# Reading a nanobody interface on Ribonuclease VapC22

The target is the bacterial ribonuclease VapC22: MKLLLDTHTLLWLVEGDAKLTERAADVVADSEAELFLSPASCWELGIKVGLGKIQLQEPLVDYLHDAVRLYELTVLPIGFAHVARVATLPHHHKDPFDRLLVAQALENGLTLLSGDKQLDAYGVARIW

The starting nanobody is: QVQLVESGGGLVQAGGSLRLSCAASGFYDSLRMMAWFRRAPGKEREFVAAIVVLVGKTYYADSVKGRFTISRDHAKNTVSLQMNSLRPEDTAVYYCAAMERLSRRFYRPEVYDYWGQGTRVTVSA

Predicted complex (target, then binder):
Amino acid sequence: MKLLLDTHTLLWLVEGDAKLTERAADVVADSEAELFLSPASCWELGIKVGLGKIQLQEPLVDYLHDAVRLYELTVLPIGFAHVARVATLPHHHKDPFDRLLVAQALENGLTLLSGDKQLDAYGVARIW
Amino acid sequence: QVQLVESGGGLVQAGGSLRLSCAASGFYDSLRMMAWFRRAPGKEREFVAAIVVLVGKTYYADSVKGRFTISRDHAKNTVSLQMNSLRPEDTAVYYCAAMERLSRRFYRPEVYDYWGQGTRVTVSA
């Protein structure tokens, strides 16, 4: 199964937050799962850290390296096809990070690993 | 404070099996990684296996892959090491270790915050 994380899911996986469901944890632990991380989520996290809205226990660079290594994440580059797909998405909401994640998931046949039910309006597969 | 207590060590013949347990008391919910290390006489501690407590993702030293299995039981606040197909070179004191963060350096003993007292495993030829 090919899964794309959103920013909150990344934080919950690293910090051990109880909001992570057993289903999400089981999928992440499965050796057959392929886990993807978007630069969009990394950027969103960087903005929130820089604004003081999120405090990490270590520098952001180390935080990301630790998550990528331990969860064997593949960073999925943002390409022109993803950007072009964003332009054609319905306007269900305005969050540019979520819209880009949806575009990447639709373009690459990925399932979102996200607790955000609003993303279902785009017709993207989602697990939580 | 977290306290770790190992059990299950003993004497076993080559080819045999043992199951080690590590009970964590105190603030178990703060732990992010737990691991087993071992020390043979005259050698430094070496990594054996680690587990990400939240999700159960596991890592193994090459020397034990396929023979040892690390697992966790949230209900009992324990981490276990099932050791199969034991060899004389597995003879060592086995230590349970834990830390309150994730680290890609999980195979290094220096990153761990808490240690058990160790349990001896002897594998006879």

The site is largely helical, spanning target residues from Leu13 to Ala25 and from Asp62 to Glu72. At the start, the binder's CDR1 meets target Glu15, Gly16 and Leu70, CDR2 bridges both stretches, and CDR3 lies along the helix carrying target Asp66, Arg69 and Leu70.

All structures and outcomes here are computer predictions, not laboratory measurements. Numbering runs sequentially along each chain rather than by an antibody scheme. Each design is made from, and compared with, the current lead, initially the starting nanobody.

## V52R/L102F

Q: What happens when binder Val52 in CDR2 and Leu102 in CDR3 both grow?

A: Predicted affinity is lower. Val52 only grazes target Tyr71, while Leu102 rests against target Val14, Leu70 and Tyr71. The variant cannot be placed reliably. Crowding is plausible, but neither mutation can be blamed alone.

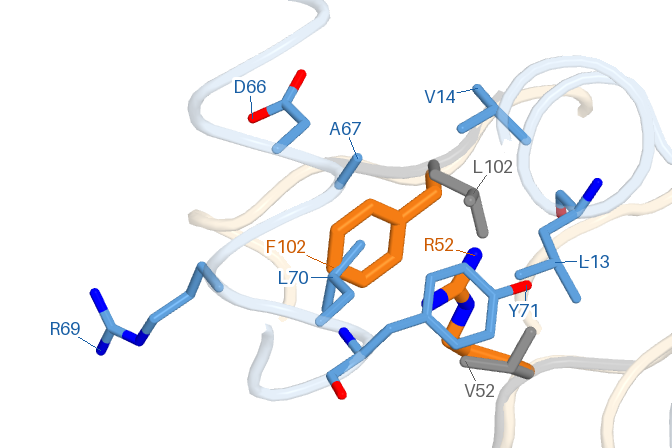
V52R/L102F laid onto the earlier pose, with old side chains gray, new ones orange and target residues, including Val14, Leu70 and Tyr71, blue. Dashes in these pictures mark polar contacts in a single prediction; only those that persist from model to model count as bonds in the text.

## S103T

Q: Does an extra methyl group on binder Ser103 in CDR3 matter?

A: It brings a predicted loss. Serine lightly touches target Asp66 and Leu70, and the threonine design has no dependable pose from which to read a cause.

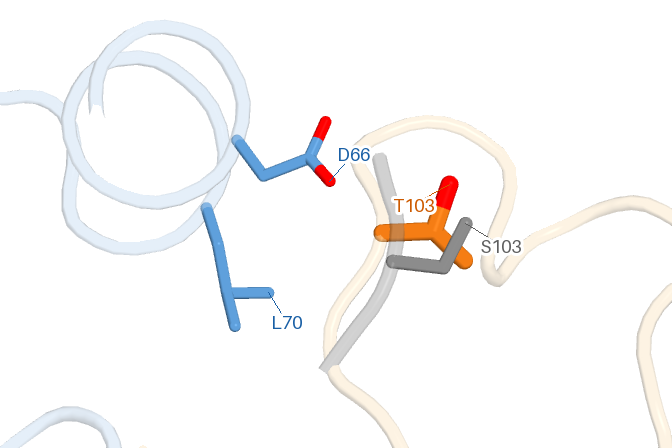
S103T beside target Asp66 and Leu70.

## S103R

Q: How does arginine fare at the same position?

A: This design is less likely to bind, by the model. Arginine could in principle pair with target Asp66, but no trustworthy pose emerges to support that. The starting nanobody remains the current lead.

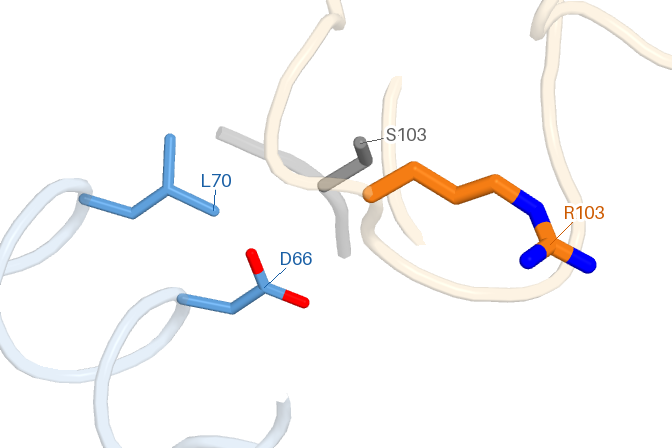
S103R laid onto the earlier pose, near target Asp66 and Leu70.

## R104S

Q: What follows from shortening binder Arg104 in CDR3 to serine?

A: Predicted affinity is higher, and this becomes the current lead. Arginine forms salt bridges with target Asp62 and Asp66 and leans on His65 and Arg69. Serine gives up the bridges, keeps the backbone hydrogen bond to Asp66, adds a side-chain bond to it, and sits against Asp66 and Arg69.

Some packing by binder Arg32, Met33 and Val55 is lost. A small, neutral residue may simply fit better beside the target's positive Arg69.

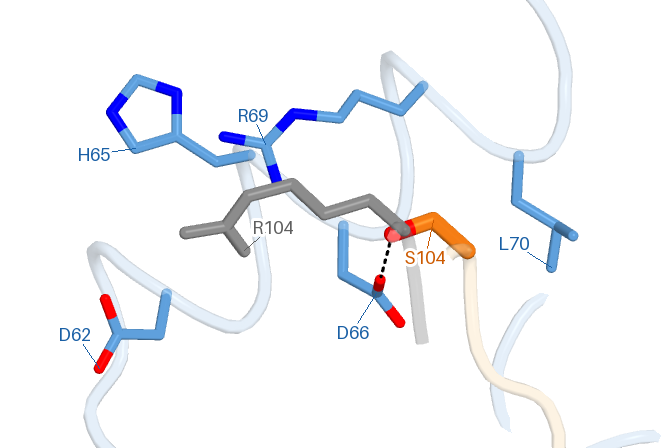
R104S with target Asp62, His65, Asp66, Arg69 and Leu70.

## L54I

Q: Does the branching of binder Leu54 in CDR2 make a difference?

A: Predicted affinity is about the same with isoleucine, so leucine stays. Leucine covers the target loop at Gly16, Asp17 and Ala18, whereas isoleucine keeps only Gly16. The wider coverage apparently adds little.

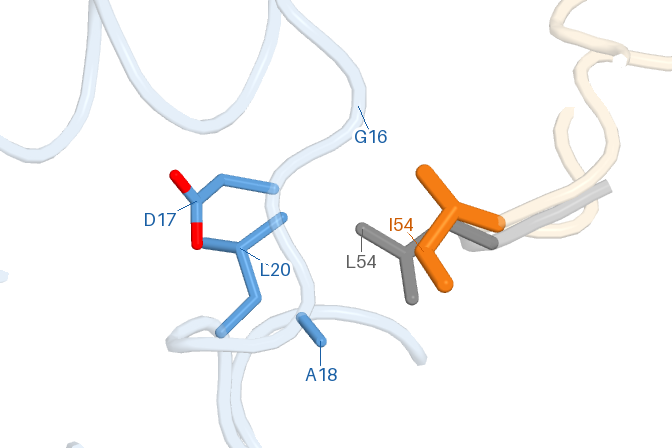
L54I at the target loop residues Gly16, Asp17, Ala18 and Leu20.

## Y59L

Q: What does leucine do in place of binder Tyr59 in CDR2?

A: The modelled interaction gets weaker. Tyrosine both presses on target Leu70 and hydrogen-bonds to its backbone. Leucine has no hydroxyl for that bond and hardly reaches Leu70. Renewed contact from binder Met33 does not compensate.

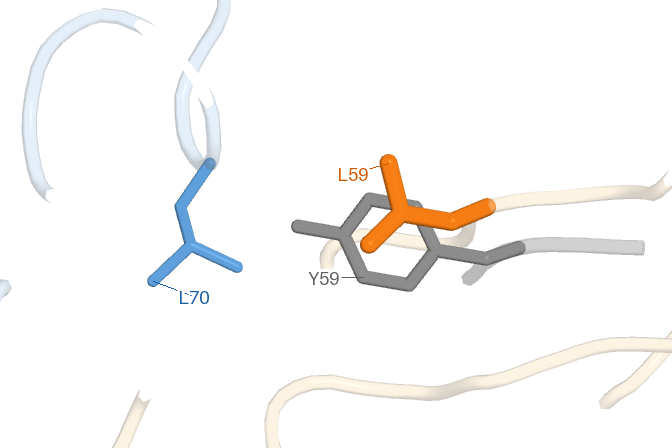
Y59L next to target Leu70.

## Y59A

Q: And if binder Tyr59 becomes alanine?

A: The design is inferior by the score. Alanine makes no lasting target contact, and binder Val55 leaves target Ala25. Binder Met33 and Val52 settle against target Leu70, which suggests that nonpolar contact nearby cannot replace what tyrosine supplies.

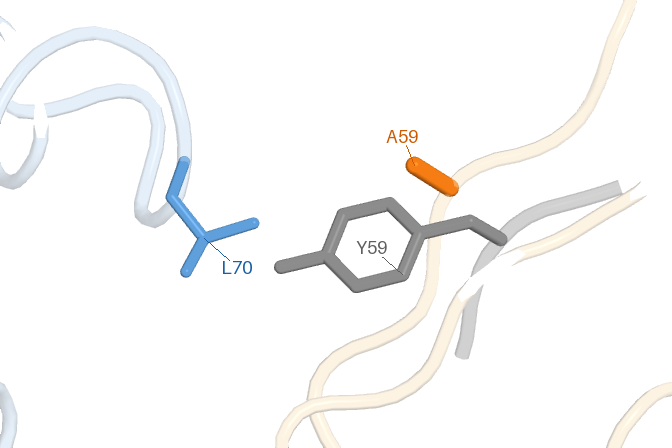
Y59A next to target Leu70.

## R32K/F106Y

Q: What comes of pairing lysine at binder position 32 in CDR1 with tyrosine at 106 in CDR3?

A: The pair gives a predicted gain, and both join R104S in the current lead. Arg32 hydrogen-bonds to the backbone of target Glu15 and lies against Gly16, while Lys32 only brushes them. Binder Tyr106 likewise touches target Leu70 less than Phe106 does. These thinner contacts do not explain the gain, and neither mutation can be credited alone.

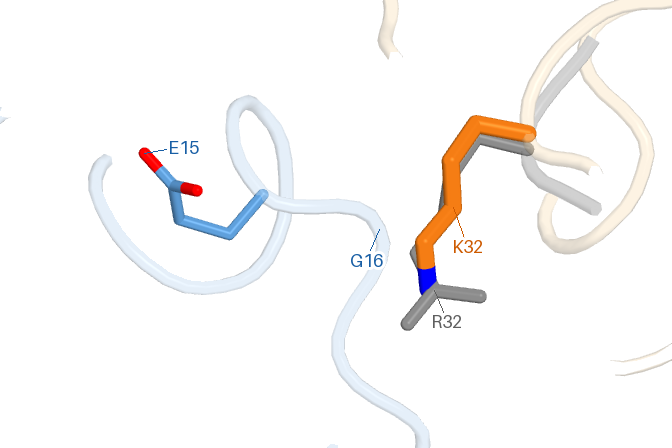
R32K near target Glu15 and Gly16.

## K32Y

Q: Suppose binder Lys32 now becomes tyrosine. What changes?

A: The modelled interaction gets stronger, and Tyr32 is carried forward. Where lysine skims the surface, tyrosine nestles against target Val14, Glu15, Gly16 and Leu70, and hydrogen-bonds to target Tyr71 and the Leu13 backbone. A rigid ring with a polar tip seems well suited to joining the two stretches of the site.

Contacts also appear elsewhere, between binder Met33, Lys57 and Leu102 and target Leu70, Ala29 and Asp66, respectively.

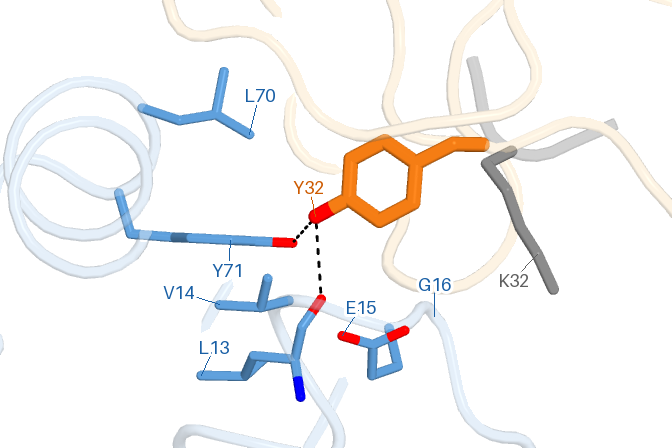
K32Y among target Leu13, Val14, Glu15, Gly16, Leu70 and Tyr71.

## S103T in the Tyr32 background

Q: How does threonine at binder position 103 behave in this new setting?

A: Predicted affinity is lower, so serine stays. Serine grazes target Leu70, and threonine grazes Asp66 as well. Binder Ser104 gains a backbone hydrogen bond to Asp66, but binder Met33 loses Leu70. Since threonine and arginine have both fared worse here, the loop may have little tolerance for more bulk.

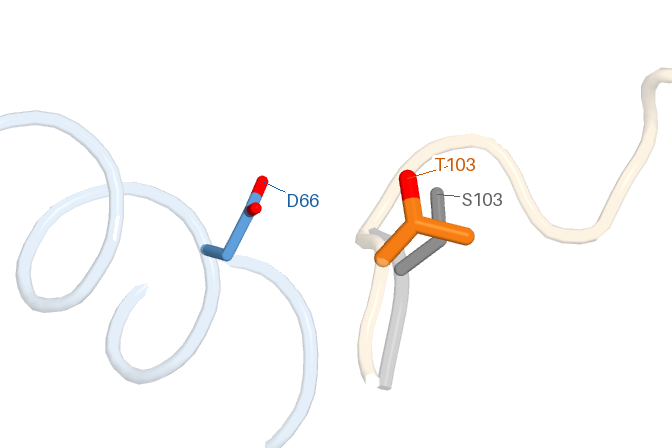
S103T beside target Asp66.

## R101H

Q: What is the effect of exchanging binder Arg101 in CDR3 for histidine?

A: The design is level by the score, and arginine is retained. Both side chains lie against target Gln57, but only arginine hydrogen-bonds to it. That bond therefore looks dispensable.

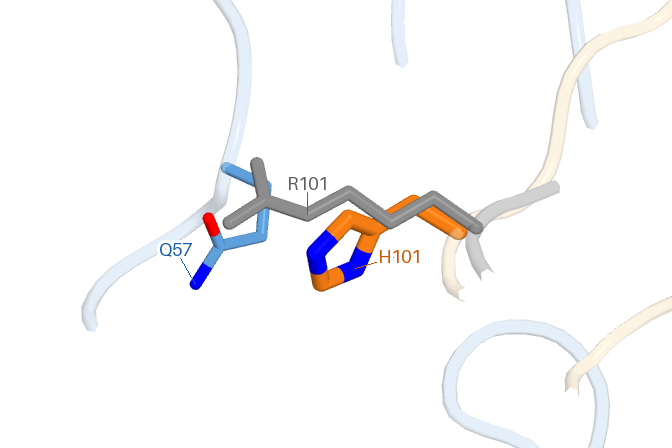
R101H with target Gln57.

## M33I/L54K

Q: What if binder Met33 in CDR1 becomes isoleucine while Leu54 becomes lysine?

A: The modelled interaction is essentially unchanged, and the current lead stands. Ile33 preserves the contact with target Leu70, while Lys54 keeps target Gly16 but lets go of Asp17 and Ala18.

Binder Tyr32 loses much of its packing but bonds to the backbone of target Val14, and binder Val52 and Val55 pick up target Leu70 and Leu13, respectively. These shifts may cancel out.

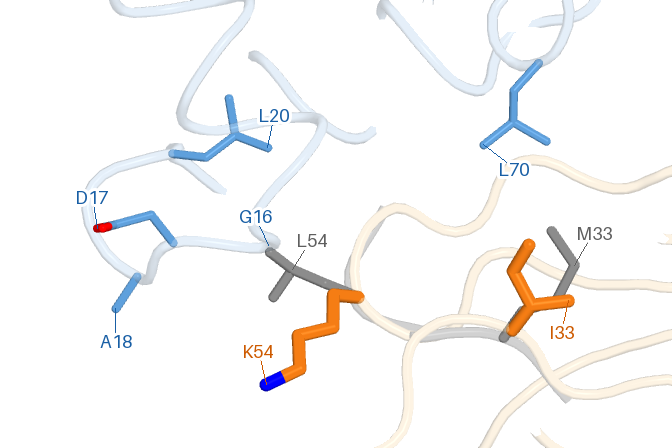
M33I/L54K with target Gly16, Asp17, Ala18, Leu20 and Leu70.

## V55Y

Q: How does the site respond to tyrosine in place of binder Val55 in CDR2?

A: The result is a predicted loss. Valine sits on the target helix at Ala25 and Val28. Tyrosine keeps Ala25, trades Val28 for target Leu13, Gly16 and Leu20, and hydrogen-bonds to the backbones of target Trp12 and Asp17. The richer contacts do not account for the loss, though accommodating the ring may carry a cost.

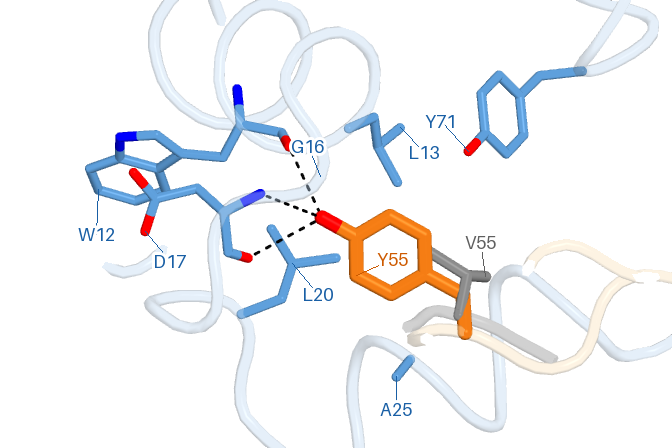
V55Y among target residues including Trp12, Leu13, Asp17, Leu20 and Ala25.

## Y59I

Q: Where does isoleucine at binder position 59 leave the design?

A: Predicted affinity is far lower. Tyrosine's hydrogen bond to the backbone of target Leu70 disappears, and its packing dwindles to a faint touch. Binder Val55 and Lys57 also lose target Ala25 and Ala29, respectively. Leucine, alanine and isoleucine all remove both ring and hydroxyl, so we cannot say which feature matters more.

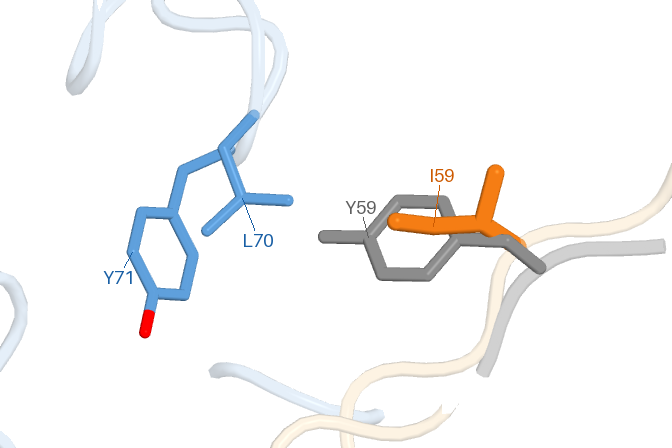
Y59I near target Leu70 and Tyr71.

## V52L

Q: What does lengthening binder Val52 to leucine do?

A: By the model, binding becomes less likely. Valine only skims target Leu70 and Tyr71, whereas leucine rests against Tyr71. Binder Lys57 and Ser104 gain contacts, but binder Tyr32 and Met33 both come off target Leu70, and Tyr32 also loses target Gly16. The larger residue may win its contact at its neighbours' expense.

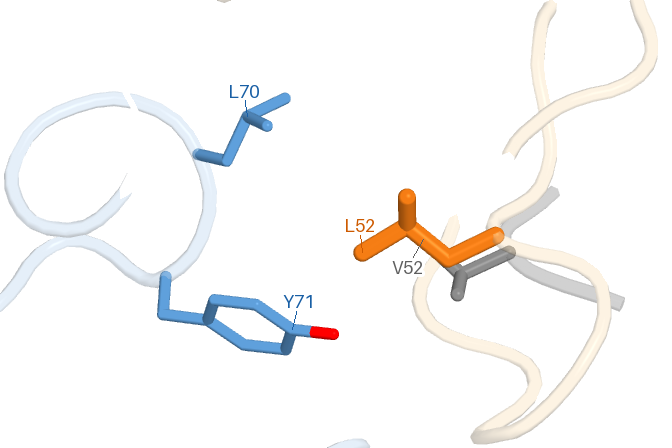
V52L beside target Leu70 and Tyr71.

## S104H

Q: How does histidine compare with serine at binder position 104?

A: It brings a large predicted loss. Like serine, it hydrogen-bonds to target Asp66 and lies against Asp66 and Arg69, while elsewhere binder Val55 loses target Ala25. The contacts hardly explain so steep a drop, but serine's advantage over both histidine and arginine suggests that small size matters.

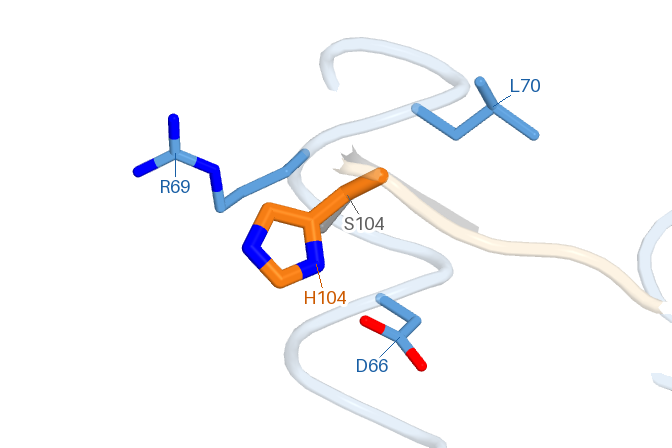
S104H with target Asp66, Arg69 and Leu70.

## The resulting design and what the target wants

The best design is the one formed by K32Y. It carries R32Y/R104S/F106Y relative to the start, and its predicted affinity is far higher, with a confidently modelled interface.

Its sequence is: QVQLVESGGGLVQAGGSLRLSCAASGFYDSLYMMAWFRRAPGKEREFVAAIVVLVGKTYYADSVKGRFTISRDHAKNTVSLQMNSLRPEDTAVYYCAAMERLSSRYYRPEVYDYWGQGTRVTVSA

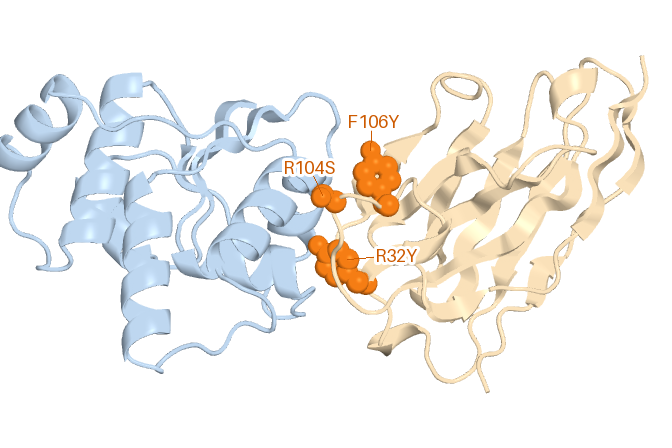
The whole final complex, with the target pale blue, the binder pale orange and the side chains changed by R32Y/R104S/F106Y as orange spheres.

The predictions favor a binder that surrounds target Leu70 with nonpolar surface and hydrogen-bonds to the nearby backbone. Tyrosines at binder positions 32 and 59 do both jobs. At binder position 104, they favor a small polar residue, serine, bonded to target Asp66.

Binder Met33, Leu102 and Tyr106 complete the packing around Leu70 in the final model, and binder Lys57 forms a salt bridge with target Glu72, although no design isolates their contributions. Binder positions 54 and 101 appear tolerant of the substitutions tried.

The predictions also favor keeping binder Val52, Val55 and Ser103 compact. They argue against enlarging these residues, putting a bulky side chain at 104, or replacing Tyr59 with an aliphatic residue, even when the change adds contacts elsewhere.